User: The target is an SH3 domain-containing protein from an unclassified Mesorhizobium.

Target sequence: MDLGPLLSWRRTGIVAPWAKNNVVLRQKPTIDGPITAWLEPRVRVNLRRCDGKWCAVAQGTVSGFVKQTDLWGVYPGEVL

Starting nanobody, numbered sequentially: QVQLVESGGGSVQAGGSLRLSCAASGNIRSINIIGWFRQAPGKEREGVAALRVSNGGGYYADSVKGRFTVSLDNAKNTVYLQMNSLKPEDTALYYCAAGSNRNIVILTTPKAYSYWGQGTQVTVSA

Structure prediction before any mutation:
């Protein structure tokens, strides 16, 4: 089933339930970028851009970068 | 009003362990997050770990993940920070802090927390 149009209209991702605790929102799209916040499982985030490895996201007044593999609702390698 | 009292700090050799305690009293029903912060001389206070009170979920900075563990004793209204495999870089004044934030995003900045303890010194020798 093709969910592409539905996902692109929403522009949302969901922090993966399998990630357990400790999915991090970083200031830079790198593994050593300073942590801005911890994202709890199932948190919905607005997707701004994804480069295939990292997504720039926002949740409320907080924004930053999350590993694409830590999100549900974004295909592997998808570029936004 | 919430009061937080840290204890358990001290001196230890590298590779050793310490357990810090953060005892909470007062209007503790308003507390949703307990955070642990540390501040080394000349540096900014940094978030080390946090605990979501409702489910005991623990969160950790990269530098301590796998070595530090947070836990909660509801009967004593006390949060613990178990620190294992301590390094000289862990030397700092450690604070616990409490926040009433009900959001599902746990901020790592000190201004997200309304109540603070006095701090307990941890010194790790090489």
């Amino acid at each position: 089933m093709d969910l592409g149009p539905l996902l692109s209209w929403r522009r949302t991702g969901i922090v993966a339930p399998w990630a357990k605790n400790n999915v991090v929102l970083r200031q830079k799209p790198t593994i050593d970028g300073p942590i801005t916040a911890w994202l709890e499982p199932r948190v919905r985030v607005n997707l701004r851009r994804c480069d295939g490895k990292w997504c720039a996201v926002a949740q409320g007044t907080v924004s930053g970068f999350v590993k694409q593999t830590d999100l549900w609702g974004v295909y592997p390698g998808e570029v936004l | 009003q919430v009061q937080l009292v840290e204890s358990g700090g001290g001196s230890v050799q590298a590779g050793g362990s310490l357990r810090l305690s953060c005892a909470a009293s007062g209007n503790i029903r308003s507390i949703n997050i307990i955070g642990w912060f540390r501040q080394a001389p000349g540096k900014e206070r940094e978030g080390v770990a946090a605990l979501r009170v409702s489910n005991g979920g623990g969160y950790y900075a990269d530098s301590v993940k796998g070595r530090f563990t947070v836990s909660l004793d509801n009967a004593k209204n006390t949060v613990y920070l178990q620190m294992n495999s301590l390094k000289p870089e862990d030397t700092a004044l450690y604070y616990c802090a409490a926040g009433s934030n009900r959001n599902i995003v746990i901020l790592t900045t000190p201004k997200a927390y309304s109540y603070w303890g006095q701090g307990t010194q941890v010194t790790v020798s090489a």

Reply: All structures and binding changes here come from a model's prediction of each variant's interface, not from measurement.

User: What does Tyr59Arg/Leu107Glu do to the nanobody?

Reply: It is predicted to be damaging. Originally, Tyr59 in CDR2 hydrogen-bonds to the target's Asn21 and Glu40 and lies against its Trp38, while Leu107 in CDR3 meets its Val62. The variant has no reliable placement, perhaps because charged side chains suit those greasy surfaces poorly.

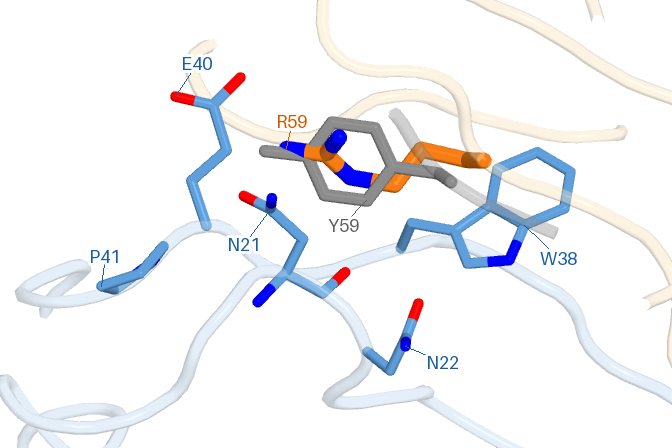
Tyr59Arg near the target's Asn21, Trp38 and Glu40, with the old side chain gray, the new one orange and target residues blue. Only one of the repeated predictions is pictured each time, with dashes for its possible hydrogen bonds; the description keeps to bonds found in a majority of the models.

User: What about Gly58Ala/Ile106Leu?

Reply: This pair is predicted to diminish binding. Gly58 in CDR2 only grazes the target's Asn21, whereas Ile106 in CDR3 pairs its backbone with the target's Trp38 and rests on that residue and Glu40. The model cannot place the variant confidently. Leucine favors a strand less than isoleucine does, but the added methyl at 58 could also matter.

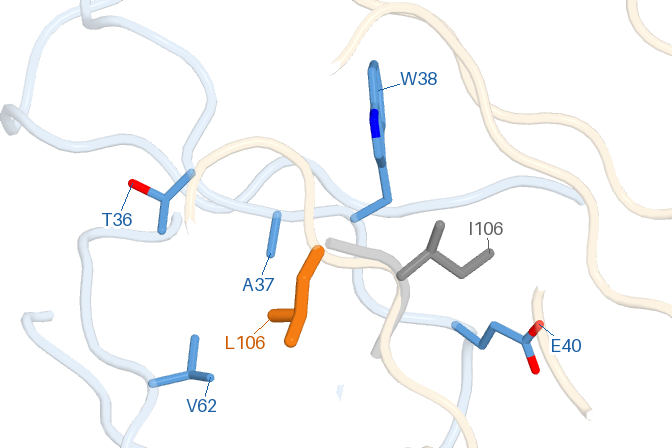
Ile106Leu beside the target's Trp38 and Glu40.

User: And Thr109Val?

Reply: It is predicted to boost binding greatly and becomes the baseline. Thr109 in CDR3 has no consistent contact, and valine, with a methyl in place of the hydroxyl, only brushes the target's Thr36 and Val62. However, the pose shifts: the binder's Tyr59 leaves the target's Asn21 and Glu40 to hydrogen-bond with Asn22. CDR3 also slides along the target's strand, so Val105 takes over backbone pairing with Trp38. The benefit may lie in this new alignment.

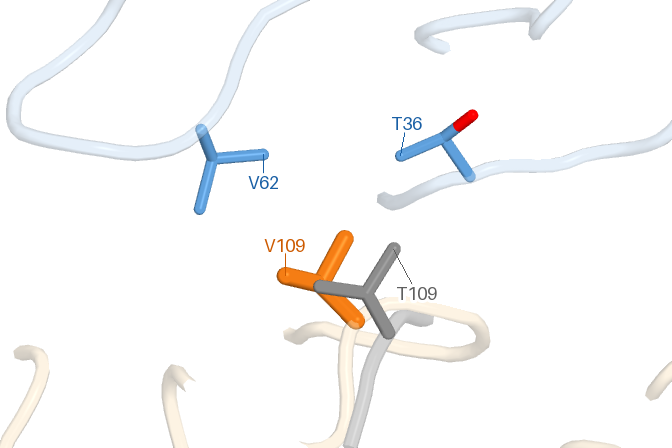
Thr109Val by the target's Thr36 and Val62, with the binders superimposed.

User: How does Arg52Lys/Leu107Ile fare?

Reply: The prediction is severely damaging. Arg52 in CDR2 forms a salt bridge with the target's Glu40, and Leu107 now lies on the target's Ile35 and Trp38 while bonding to the Thr36 backbone. No dependable pose emerges for the variant. Charge and hydrophobicity are preserved, so reach or shape may matter at either position.

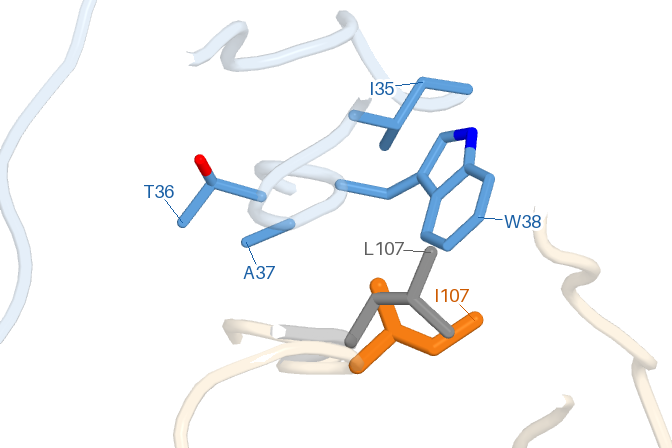
Leu107Ile near the target's Ile35, Thr36 and Trp38.

User: What happens with Asn103Ser/Thr108Val in CDR3?

Reply: Predicted binding drops sharply. Asn103 pairs with the backbone of the target's Glu40 and touches its Val43, whereas serine merely skims its Gln59 and Val62. Val108 keeps threonine's backbone bond to the target's Thr36 and adds packing on Ile35, Ala37 and Trp38. The pose moves, though, and the binder's Ile104 leaves the target's Ala37 and Leu39. The extra packing apparently cannot make up for the displaced loop.

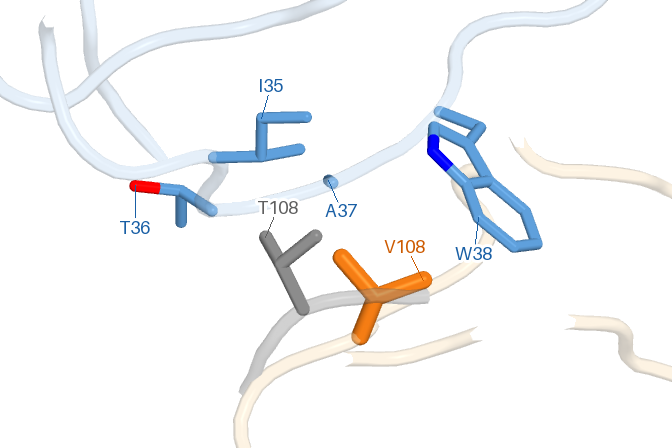
Thr108Val along the target's Ile35 to Trp38, with the binders superimposed.

User: What does Ile104Val do?

Reply: It is predicted to diminish binding. Ile104 in CDR3 reaches the target's Ala37, Leu39 and Val62, while valine, one carbon shorter, retains only Leu39. In this setting the smaller side chain probably covers the hydrophobic patch less well.

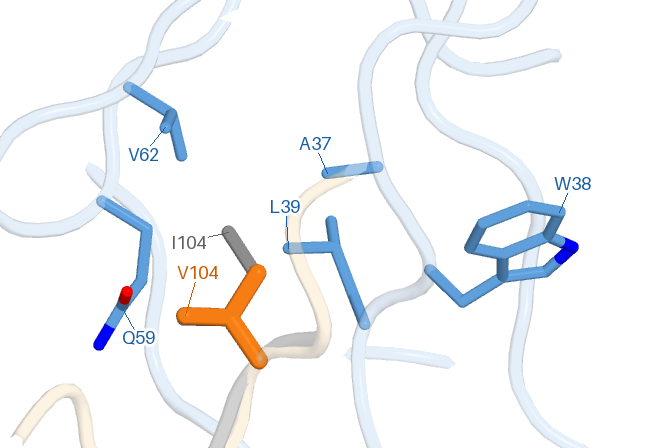
Ile104Val facing the target's Ala37, Leu39 and Val62.

User: And Asn55Thr?

Reply: This replacement is predicted to be tolerated, with no clear gain, so the baseline stays. Neither side chain at this CDR2 position makes a lasting contact with the target, which likely explains the indifference.

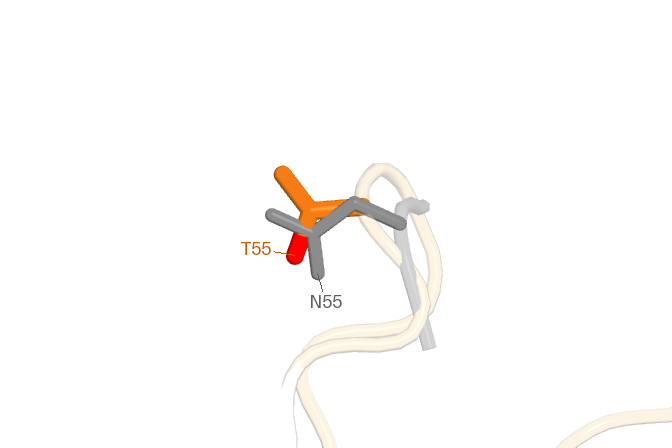
Asn55Thr, with no target residue near enough to draw.

User: What comes of Tyr59Lys/Leu107Thr?

Reply: The pair is predicted to be very damaging. Lys59 preserves tyrosine's contacts with the target's Asn22 and Trp38. Thr107 still bonds to the target's Thr36 backbone, but trades Ile35 and Trp38 for Ala37 and Val62. The pose changes, and the binder's Asn103 loses its pairing with the target's Glu40. A small polar residue at 107 may fail to hold the loop, although the lysine could contribute.

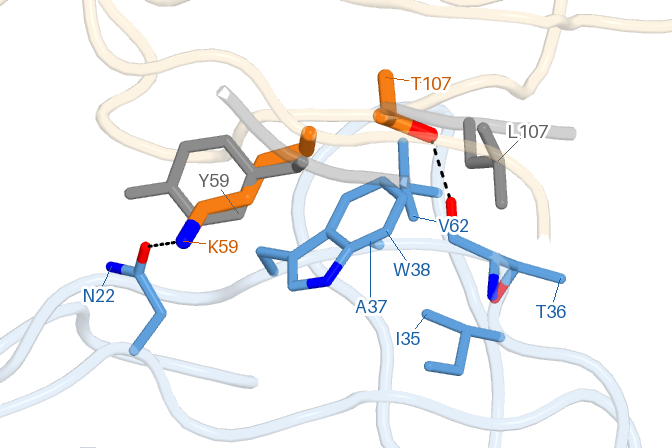
Leu107Thr and Tyr59Lys around the target's Asn22, Ile35 and Trp38.

User: How about Asn103Arg/Leu107Val?

Reply: A large loss of binding is predicted. In the baseline, Asn103 sits at the target's Glu40 and Val43, and Leu107 covers its Ile35 and Trp38. The variant cannot be positioned with confidence. Arginine may be too bulky, valine too short, or both.

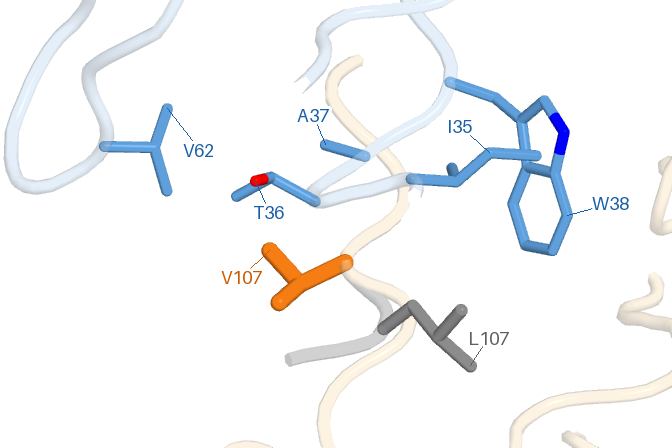
Leu107Val beside the target's Ile35 and Trp38.

User: What is the effect of Val105Leu/Leu107Ile?

Reply: It is predicted to diminish binding heavily. Val105 and Leu107 both rest on the target's Trp38, with their backbones bonded to its Trp38 and Thr36 respectively. The variant finds no convincing pose. Both replacements remain hydrophobic but move the side chain's branch point, which suggests that this surface is selective about shape.

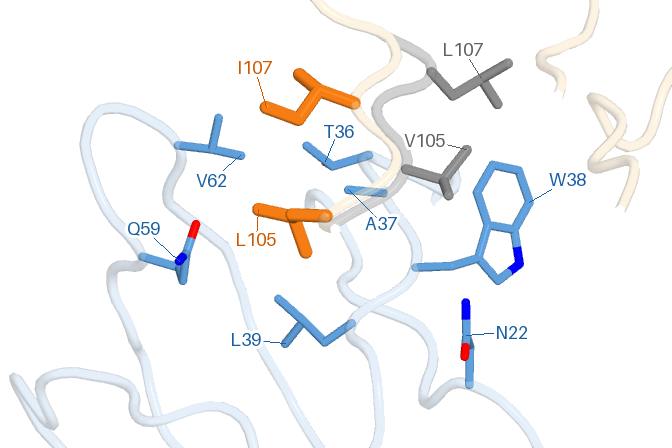
Val105Leu and Leu107Ile near the target's Thr36 and Trp38, with the variant overlaid on the baseline pose.

User: And Ile106Asp?

Reply: On its own, it is predicted to be severely damaging. Ile106 lies against the target's Val62, and with aspartate the complex has no reliable arrangement. A carboxylate is probably costly to bury against this nonpolar surface, and aspartate is also a poor strand former.

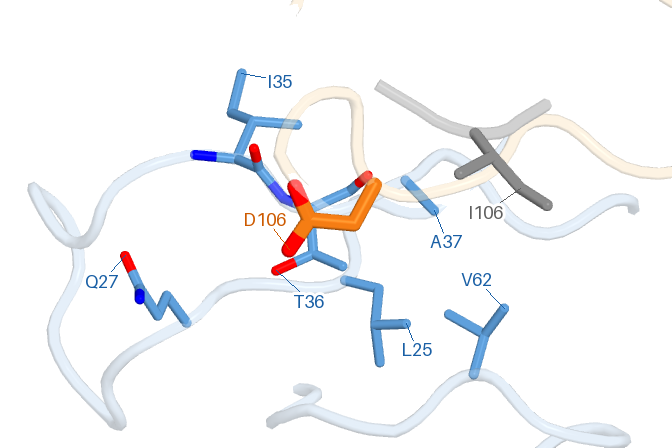
Ile106Asp near the target's Ala37 and Val62, with the variant overlaid on the baseline pose.

User: What does Ile104Val/Thr108Asn give?

Reply: The combination is predicted to be advantageous, and both replacements enter the baseline. Val104 again keeps only the target's Leu39. Asn108 retains the backbone bond to the target's Thr36 but loses threonine's packing there. Since Ile104Val alone is unfavorable on the same baseline, Thr108Asn makes the difference, at least alongside Val104. The contacts do not explain why.

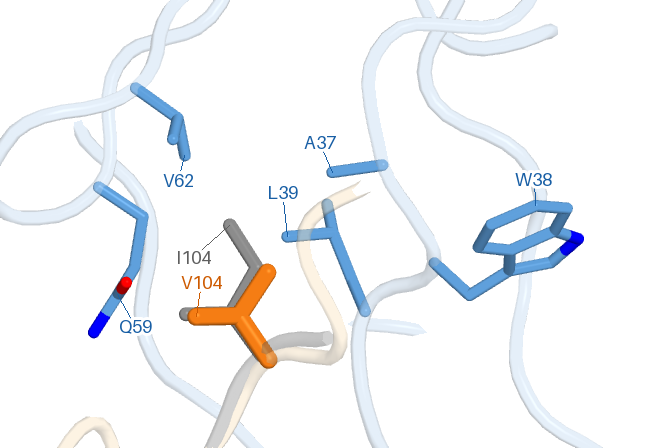
Ile104Val over the target's Ala37, Leu39 and Val62.

User: What about Arg102Tyr/Asn103Asp?

Reply: Binding is predicted to diminish. Little changes at the interface: tyrosine, like Arg102 in CDR3, scarcely reaches the target's Glu40, and Asp103 keeps the backbone bond to that residue and the contact with the target's Val43. Removing a positive charge and adding a negative one beside a glutamate may be the cost.

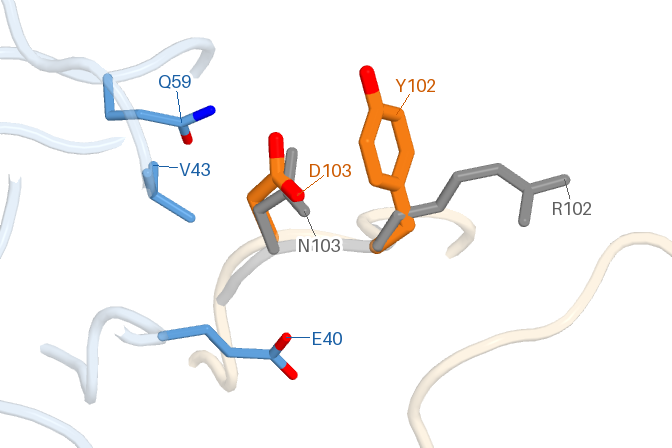
Asn103Asp and Arg102Tyr near the target's Glu40 and Val43.

User: How does Asn101Ser do?

Reply: The prediction is essentially neutral, and the baseline keeps asparagine. Asn101 in CDR3 has only a glancing contact with the target's Thr61, and the shorter serine has no steady one, so little seems to be at stake.

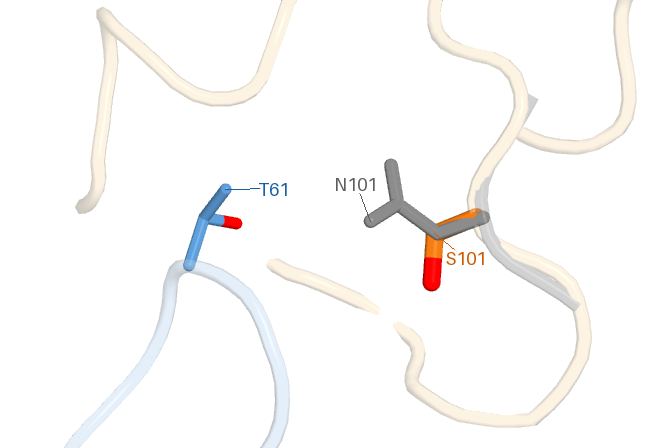
Asn101Ser near the target's Thr61.

User: And Tyr59Asn/Val105Thr?

Reply: These replacements are predicted to be damaging. Asn59 still touches the target's Trp38 but loses tyrosine's hydrogen bond and packing with its Asn22. Thr105 keeps valine's contacts with the target's Trp38, and the binder's Val104 picks up the target's Gln59. Both new side chains are more polar, so poorer hydrophobic cover of the tryptophan is a plausible cause.

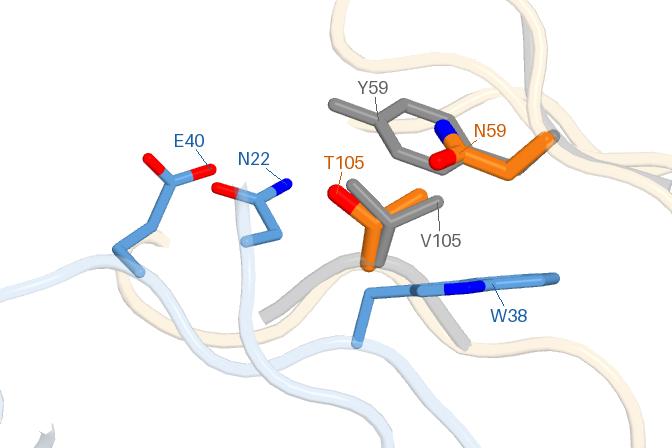
Val105Thr and Tyr59Asn around the target's Asn22 and Trp38.

User: What follows from Val105Asn/Ile106Phe?

Reply: A steep fall in binding is predicted. Val105 pairs with and rests on the target's Trp38, and Ile106 meets its Val62, but the variant has no trustworthy pose. Both original residues branch close to the backbone, which favors a strand. A polar amide and a bulky ring may upset that strand or its fit.

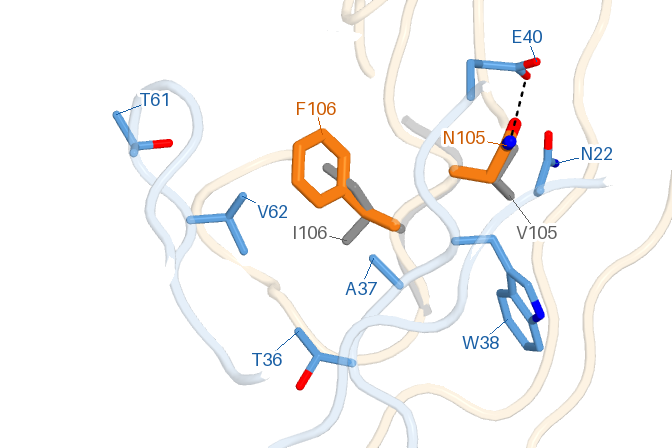
Val105Asn and Ile106Phe near the target's Trp38 and Val62.

User: What about Leu107Glu/Ala112Gly?

Reply: This variant is predicted to be highly damaging. Glu107 gives up the target's Ile35, Trp38 and Thr36 backbone for Val62, while glycine loses the faint contact of Ala112, also in CDR3, with the target's Thr61. The binder's Asp62, in the framework, regains a salt bridge to the target's Arg26, as in the starting design, but Asn103 no longer pairs with the target's Glu40. The loop seems to slip back toward its original alignment, plausibly because glutamate suits leucine's site poorly.

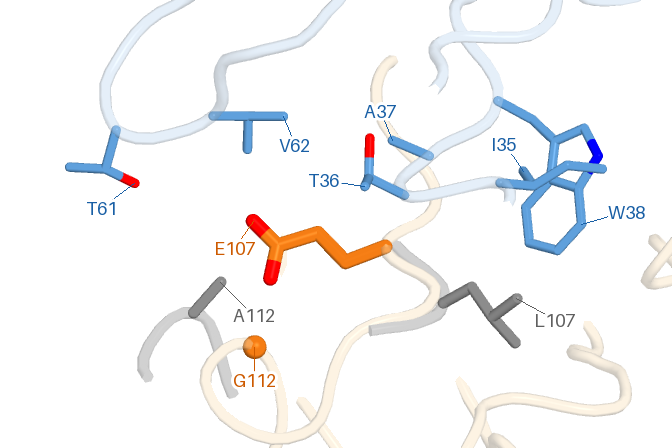
Leu107Glu and Ala112Gly near the target's Ile35, Trp38, Thr61 and Val62.

User: And Tyr59Phe?

Reply: It is predicted to be tolerated, with binding about level, so tyrosine stays. Phenylalanine loses the hydrogen bond to the target's Asn22 but still lies against that residue and Trp38. The hydroxyl therefore appears dispensable when the ring remains.

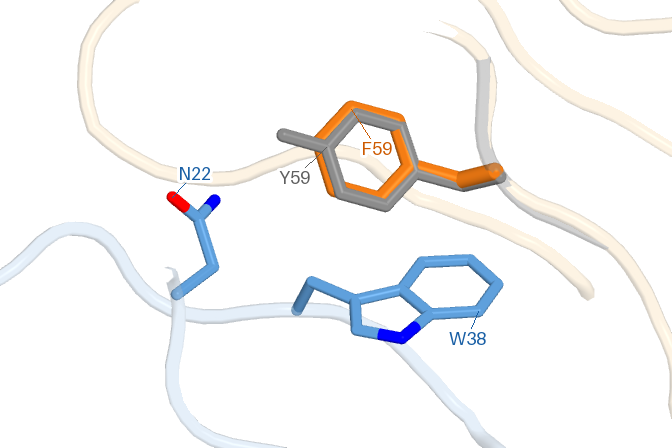
Tyr59Phe against the target's Asn22 and Trp38.

User: What does Gly57Arg/Asn103Gly do?

Reply: It is predicted to boost binding, and both replacements are kept. Arg57 in CDR2 lightly touches the target's Asn21, where glycine has no regular contact. Gly103 loses the packing on the target's Val43 but keeps the backbone bond to its Glu40, and the backbone of the binder's Arg102 gains a hydrogen bond to the target's Gln59. Glycine's flexibility may let the loop settle, though neither replacement can be credited alone.

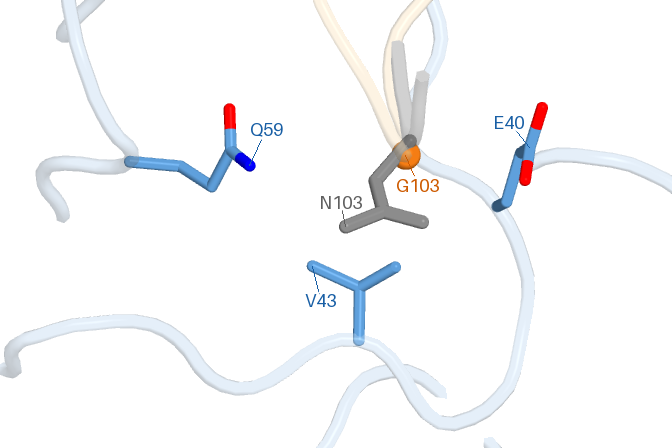
Asn103Gly near the target's Glu40, Val43 and Gln59.

User: Which design is best overall, and what does this target want from a binder?

Reply: The best carries Gly57Arg/Asn103Gly/Ile104Val/Thr108Asn/Thr109Val. It has a confidently modelled interface and is predicted to bind far better than the starting nanobody.

Final sequence: QVQLVESGGGSVQAGGSLRLSCAASGNIRSINIIGWFRQAPGKEREGVAALRVSNGRGYYADSVKGRFTVSLDNAKNTVYLQMNSLKPEDTALYYCAAGSNRGVVILNVPKAYSYWGQGTQVTVSA

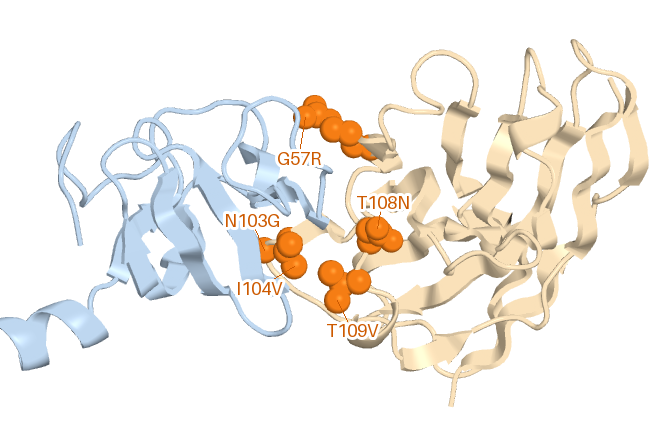
The final complex, with the target pale blue, the binder pale orange and side chains that differ from the start as orange spheres.

The predictions favor a CDR3 that runs alongside the target's strand, pairing the backbone of Gly103 with the target's Glu40, Val105 with its Trp38, and Leu107 and Asn108 with its Thr36. Hydrophobic side chains appear to secure this alignment: Val104 on the target's Leu39, Val105 on its Trp38, Leu107 on its Ile35 and Trp38, and Ile106 and Val109 on its Val62. Valine at 109 gives the largest predicted gain, while valine at 104 is favorable only in combination with Asn108.

In CDR2, the favored design keeps Arg52 for a salt bridge with the target's Glu40, and an aromatic ring at 59 against its Asn22 and Trp38. Binder positions 55 and 101 accept the small polar replacements tried.

The predictions argue against charged or polar side chains at binder positions 105 to 107, most directly aspartate at 106, and against making the loop more negative near the target's Glu40. Even conservative changes at 105 to 107 look risky: every variant that replaces Leu107 fares worse, although each also carries a second replacement.